The target is a DUF1273 family protein from Eubacteriales.

Target sequence: MADLRPVTCCFSGYRIEKMPFRNEDCPAALELFTSLDAAVAEAAADGCTRFLSGMSTGFDLWAAEAVLRARAALPVQLLCAVPFDGQADRFPLEWKRRFNLCLLAADKVYALSRSYHAGCFAARNRFMVDASSRLICYYDGRSGGTAQTVHMAEQSGLKIVNLADGQMSLL

Starting minibinder: MTKEEIRKKIKSSPAARKKFIELLDDFAEFKAKEILAGEISPSKSFSPGFIYMLTDEELVDIVLKYKDDLLELV

All structures and binding effects described here are computed predictions, not measurements.

Q: Would changing binder Ile35 to Glu and Lys44 to Tyr be a gain or a loss for binding? Ile35 rests against target Leu103, Leu104 and Val109, while Lys44 forms a salt bridge with target Asp107.

A: A large predicted loss, so the starting sequence remains the working design. The variant cannot be placed reliably on the target. Pushing a charge into a hydrophobic patch is a likely cause, though removing the salt bridge may also contribute.

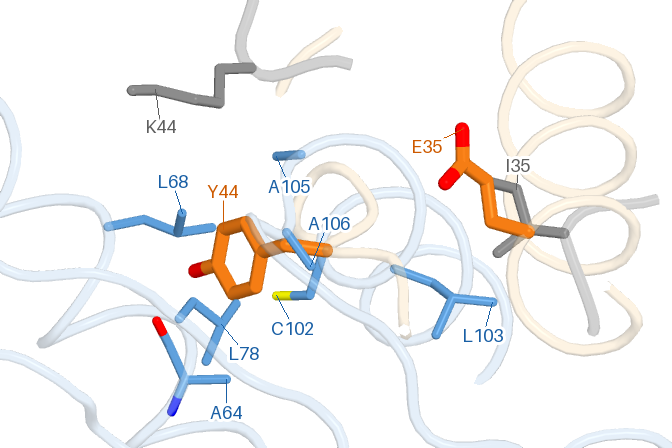
Ile35 to Glu and Lys44 to Tyr are overlaid on the earlier pose near target Leu68, Leu103 and Ala106, with old side chains gray, new ones orange and target residues blue. Here and below, any dashes link polar atoms that lie close in one sampled model; the text goes by what most predictions agree on, which may be fewer bonds.

Q: Is binding preserved on changing binder Phe50 to Tyr and Met53 to Lys? Neither original loop residue keeps a lasting contact with the target.

A: Preserved and greatly improved, by prediction, and both substitutions enter the working design. Lys53 forms a salt bridge with target Asp25, while Tyr50 has no consistent partner. Binder Leu24 also gains contact with target Leu101, although the bridge to target Asp107 is lost. The new charge pair is a plausible reason, but neither substitution is tested alone.

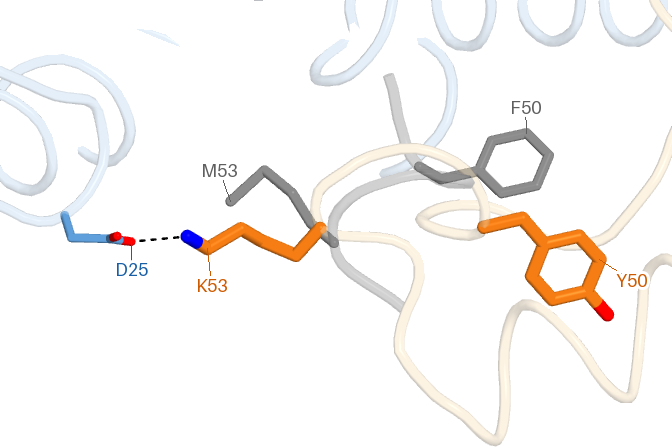
Phe50 to Tyr and Met53 to Lys are shown with target Asp25.

Q: Does changing binder Ile51 to Tyr make the association less stable? This loop isoleucine lies against target Glu65, Arg98 and Leu101.

A: No, the modelled association becomes more stable, and Tyr51 is carried forward. The tyrosine keeps only the Leu101 contact, and the binder shifts, bringing its Asp25 against target Arg97 and its Pro48 against Leu101. The benefit may come from this repositioning, since the tyrosine's own contacts do not explain it.

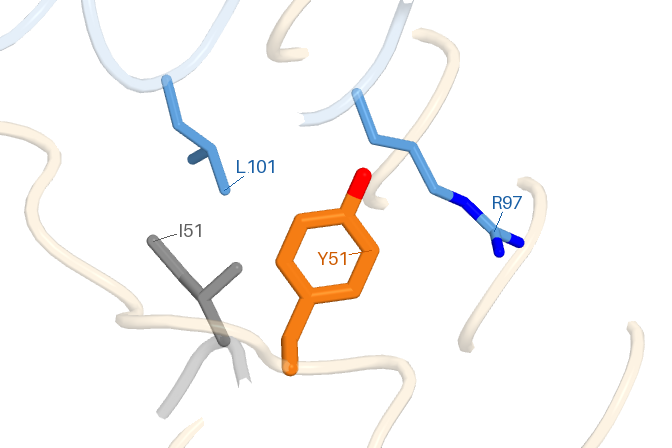
Ile51 to Tyr is shown with target Arg97 and Leu101.

Q: Does changing binder Ser43 to Asp represent an improvement? The serine sits in the loop and only grazes target Leu104.

A: No, a large predicted regression, and Ser43 stays. No dependable binding arrangement emerges. A carboxylate may be awkward beside this nonpolar surface, but any such penalty could depend on the surrounding binder sequence.

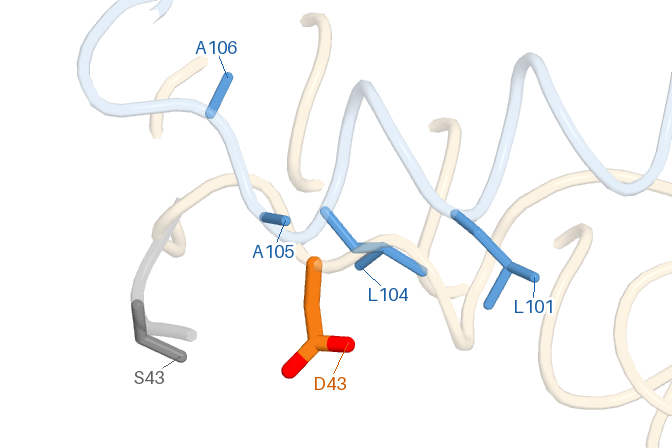
Ser43 to Asp is overlaid on the earlier pose beside target Leu101, Leu104, Ala105 and Ala106.

Q: Should I expect a boost from changing binder Pro42 to Ile, Lys44 to Met and Tyr51 to Gln? In the current loop, Pro42 touches target Val109, Lys44 pairs with target Asp107 near the like-charged Arg71, and Tyr51 leans on target Leu101.

A: No, expect a steep decline, and the working design stands. The binder moves, leaving Ile42 just brushing target Leu104 and Gln51 skimming target Glu24, Asp25 and Leu30. Met44 contacts Leu104 and hydrogen bonds to it through the backbone. That apparently cannot offset the combined loss of a salt bridge, aromatic packing and proline's rigidity.

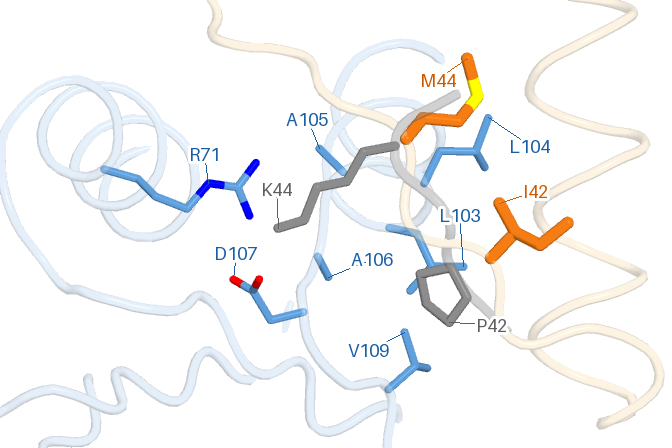
Lys44 to Met and Pro42 to Ile are shown with target Arg71, Leu104, Asp107 and Val109.

Q: What is the call on binder Ser41 to Glu: keep, cut or indifferent? This loop serine has no regular partner on the target.

A: Cut, because predicted binding worsens. Glu41 finds no partner either, but the binder shifts, and its Asp25 and Phe46 lose their packing against target Arg97 and Leu104, respectively. The effect seems indirect, perhaps working through the shape of the loop.

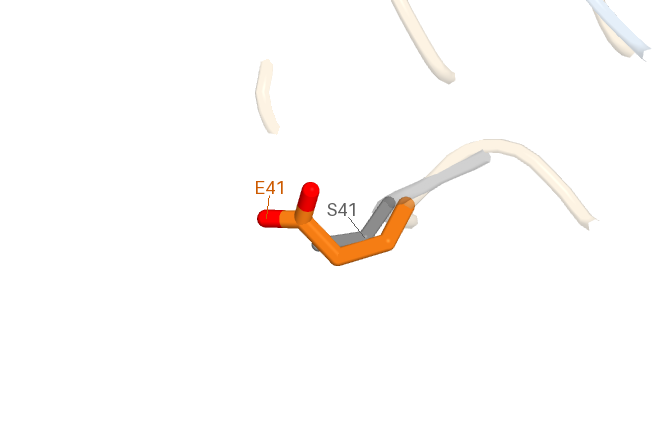
Ser41 to Glu is shown with no target residue near enough to draw.

Q: Would changing binder Ala32 to Phe and Ser43 to Leu be a gain or a loss? Ala32, on the second helix, sits against target Asn100, and Ser43 lightly touches target Leu104.

A: A heavy loss in the prediction, so neither is kept. The variant has no convincing position on the target. A phenyl ring probably cannot fit where alanine's methyl group meets the surface, although Leu43 may share the blame.

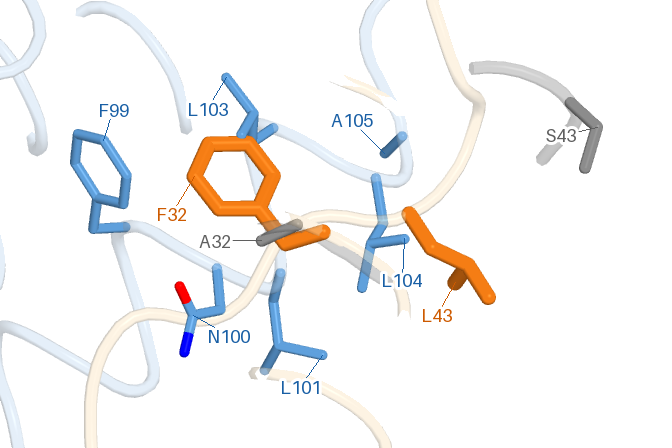
Ala32 to Phe and Ser43 to Leu are overlaid on the earlier pose near target Phe99, Asn100, Leu103 and Leu104.

Q: Is binding preserved on changing binder Asp25 to Val? This aspartate on the second helix lies against target Arg97 and forms a salt bridge with it.

A: No, computed binding is sharply reduced, and the aspartate stays. Valine still touches Arg97 but cannot pair with its charge. The binder also shifts, breaking the bridge between its Lys33 and target Asp89. New packing by binder Phe27 and Ala28 does not compensate, which suggests that charge matters more here than contact alone.

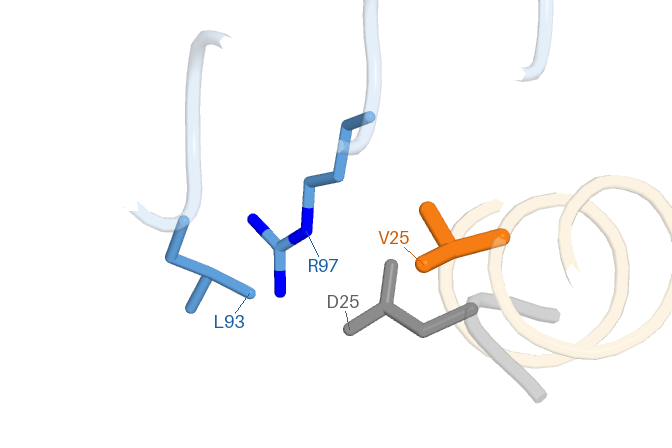
Binder Asp25 to Val is shown with target Leu93 and Arg97.

Q: Does changing binder Ala32 to Leu, where the helix meets target Asn100, make the association less stable?

A: Yes, it is predicted to be far less stable, so Ala32 remains. No trustworthy complex is obtained. This substitution stands alone, and it suggests that the helix approaches the target too closely to accept a bulky side chain.

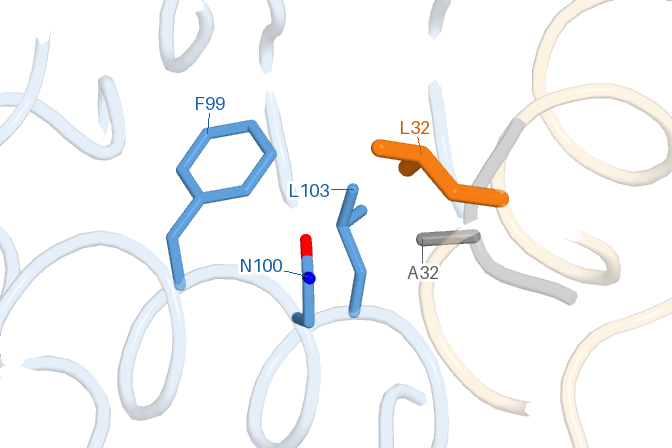
Ala32 to Leu is shown with target Phe99, Asn100 and Leu103.

Q: Is changing binder Tyr51 to Val an improvement? The tyrosine rests on target Leu101.

A: No, the model gives a major regression, and Tyr51 is retained. Valine touches target Glu65, Arg98 and Leu101, as isoleucine does earlier, so its own contacts do not explain the drop. The cost may lie nearby, where binder Phe46 leaves target Leu104 and binder Tyr50 loses a hydrogen bond it now makes to target Glu65.

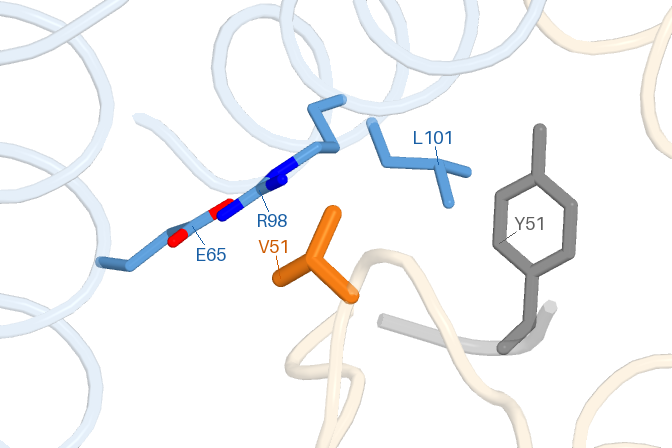
Tyr51 to Val is shown with target Glu65, Arg98 and Leu101.

Q: Should I expect better binding from changing binder Tyr50 to Asn, Tyr52 to Asp and Asp69 to Glu? Tyr50 hydrogen bonds to target Glu65 and touches Leu101, Tyr52 lies against target Arg97, and Asp69, on the third helix, has no lasting target contact.

A: No, expect a large decline, and none is carried forward. Asp52 gains a salt bridge to Arg97, but Asn50 scarcely reaches that arginine and Glu69 stays unengaged. Binder Phe46 also loses target Leu104. Removing both aromatic rings probably costs more than the charge pair returns, though the effects cannot be separated.

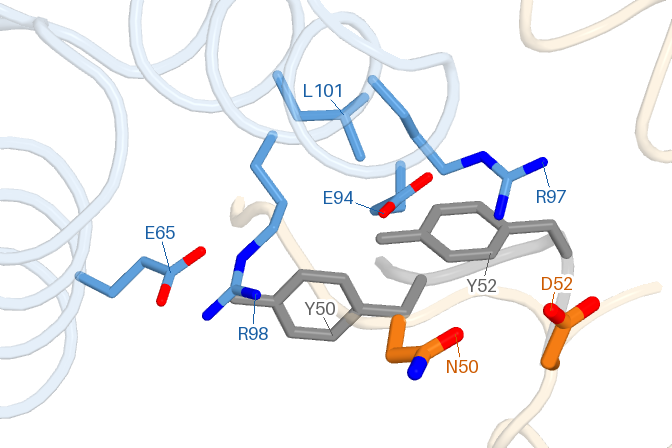
Tyr52 to Asp and Tyr50 to Asn are shown with target Glu65, Arg97, Arg98 and Leu101.

Q: Keep, cut or indifferent on binder Asp25 to Asn, Tyr51 to Val and Tyr52 to Asp? Asp25 forms a salt bridge with target Arg97, which Tyr52 also touches, and Tyr51 contacts target Leu101.

A: Cut all three, as predicted binding is much worse. Asn25 stays against Arg97 without the bridge, Val51 keeps Leu101, and Asp52 makes only glancing contact with Arg97. The bridge from binder Lys33 to target Asp89 also disappears. This fits a need for charge at binder position 25, but Val51 is already damaging on its own.

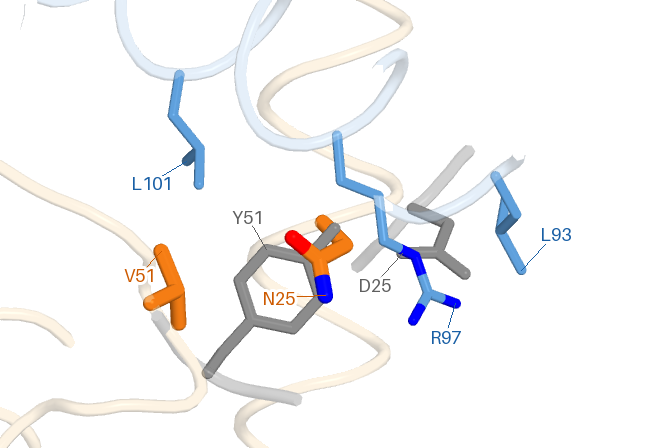
Binder Asp25 to Asn and Tyr51 to Val are shown with target Leu93, Arg97 and Leu101.

Q: Would changing binder Ala32 to Leu, Ser43 to Tyr and Gly49 to Ile be a gain or a loss? Ala32 meets target Asn100, while Ser43 and Gly49 just brush target Leu104 and Leu101, respectively.

A: A severe computed loss, leaving the working design unchanged. No reliable bound structure results. Leu32 alone has the same effect, so crowding there could be explanation enough, and little can be concluded about the loop substitutions.

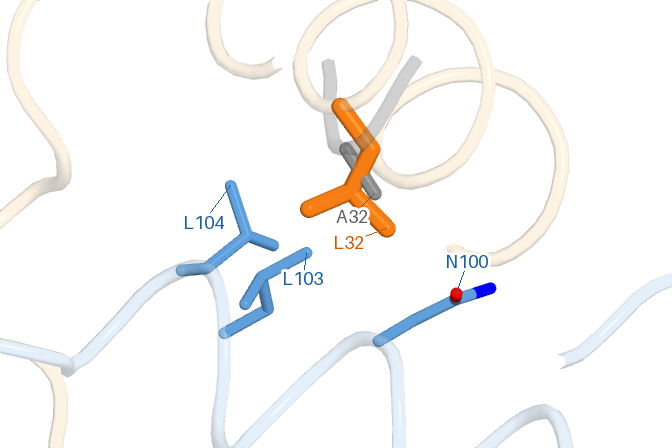
Ala32 to Leu is shown with target Asn100, Leu103 and Leu104.

Q: Is binding preserved on changing binder Glu34 to Lys, Ser43 to Asp and Tyr51 to Ile? Glu34, on the second helix, has no consistent target contact, Ser43 grazes target Leu104, and Tyr51 rests on target Leu101.

A: Preserved and improved in the prediction, making this the working design. Asp43 forms a backbone-to-backbone hydrogen bond with Leu104, Ile51 touches target Glu65 and Leu101, and Lys34 has no steady partner. Binder Phe46 gains contact with Leu101 and a backbone hydrogen bond to target Arg71. Asp43 alone fares very badly, and Ile51 reverses an earlier gain, so these positions appear to depend on context. No single substitution can take the credit.

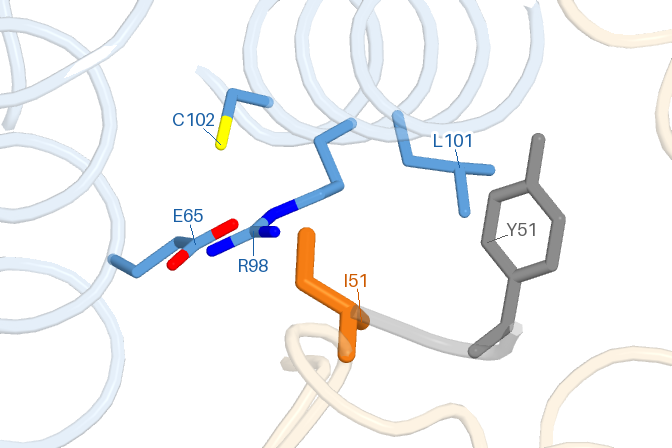
Tyr51 to Ile is shown with target Glu65, Arg98, Leu101 and Cys102.

Q: Does changing binder Ala28 to Leu, Leu36 to Met and Tyr66 to Glu destabilize the association? Ala28 touches target Leu101. Leu36 nestles against target Val82, Asp85 and Leu103, with a backbone hydrogen bond to Arg114. Tyr66, on the third helix, contacts target Leu104.

A: Yes, the modelled association is less stable, and the variant is dropped. Leu28 keeps Leu101, and Met36 adds target Phe99 but lacks the Arg114 bond. Glu66 no longer engages the target. Losing that bond and the aromatic cover over Leu104 may outweigh the added packing.

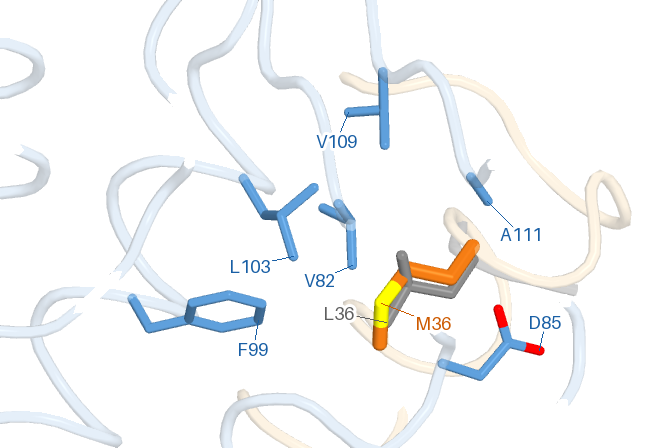
Leu36 to Met is shown with target Val82, Asp85, Phe99 and Leu103.

Q: Does changing binder Ile35 to Val and Pro42 to Leu improve binding? Ile35 contacts target Leu103, Leu104 and Val109, and Pro42 sits on target Ala106.

A: No, a large regression is predicted, and neither is adopted. The shorter Val35 loses Leu104, while Leu42 spreads over target Leu104, Asp107, Lys108 and Val109. Binder Asp43 and Tyr66 lose their hydrogen bond and packing, respectively, with Leu104. Together the substitutions probably disturb the fit around that leucine.

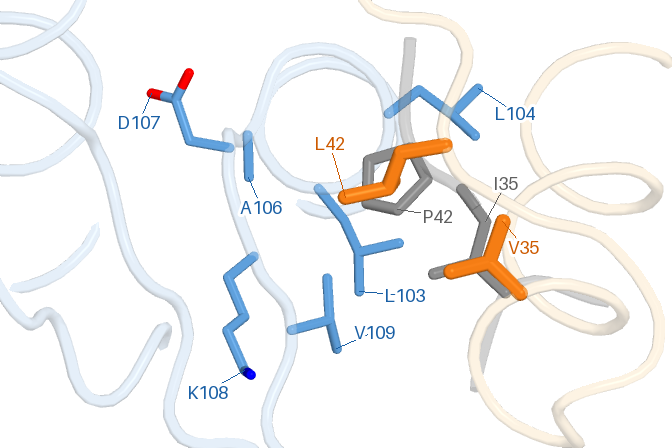
Pro42 to Leu and Ile35 to Val are shown with target Leu103, Leu104, Ala106 and Val109.

Q: Which design ranks best overall?

A: The one carrying Glu34 to Lys, Ser43 to Asp, Phe50 to Tyr and Met53 to Lys, with isoleucine at position 51 as in the starting sequence. It is predicted to bind far better than the start, and its interface is modelled with confidence.

Final sequence: MTKEEIRKKIKSSPAARKKFIELLDDFAEFKAKKILAGEISPDKSFSPGYIYKLTDEELVDIVLKYKDDLLELV

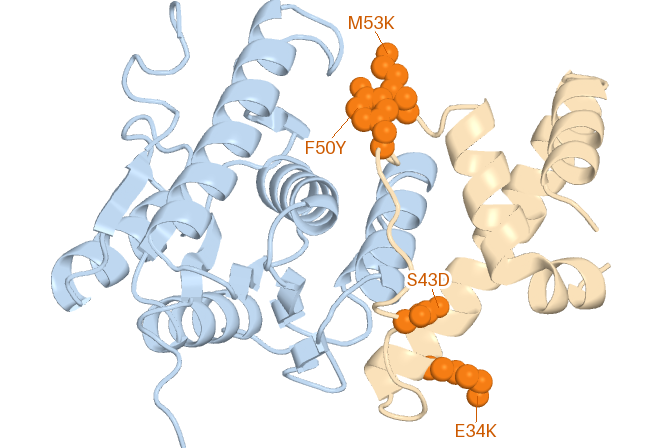
The final complex shows the target in pale blue and the binder in pale orange, with side chains that differ from the start as orange spheres.

Q: What does this target want from a binder?

A: The predictions favor nonpolar cover over target Leu101, Leu103 and Leu104. The binder's second helix supplies Leu24, Ala28, Ile35 and Leu36, its loop adds Phe46 and Ile51, and its third helix adds Tyr66. Binder position 32 favors a small side chain against target Asn100. Position 51 accepts isoleucine or tyrosine depending on context, whereas both variants with valine fare poorly.

Around this patch, the predictions favor complementary charges, with binder Asp25 facing target Arg97 and binder Lys53 facing target Asp25. Binder Tyr52 adds a hydrogen bond to that same target aspartate. The favored loop keeps Pro42 and makes backbone hydrogen bonds to target Leu104 and Arg71.

The predictions argue against bulk at binder position 32, loss of the charge at 25 and glutamate at 41. Combined substitutions also caution, less directly, against shortening or charging Ile35 and against removing the aromatic rings at 50, 52 and 66. Loop substitutions are best judged together, since Asp43 is favored only in combination.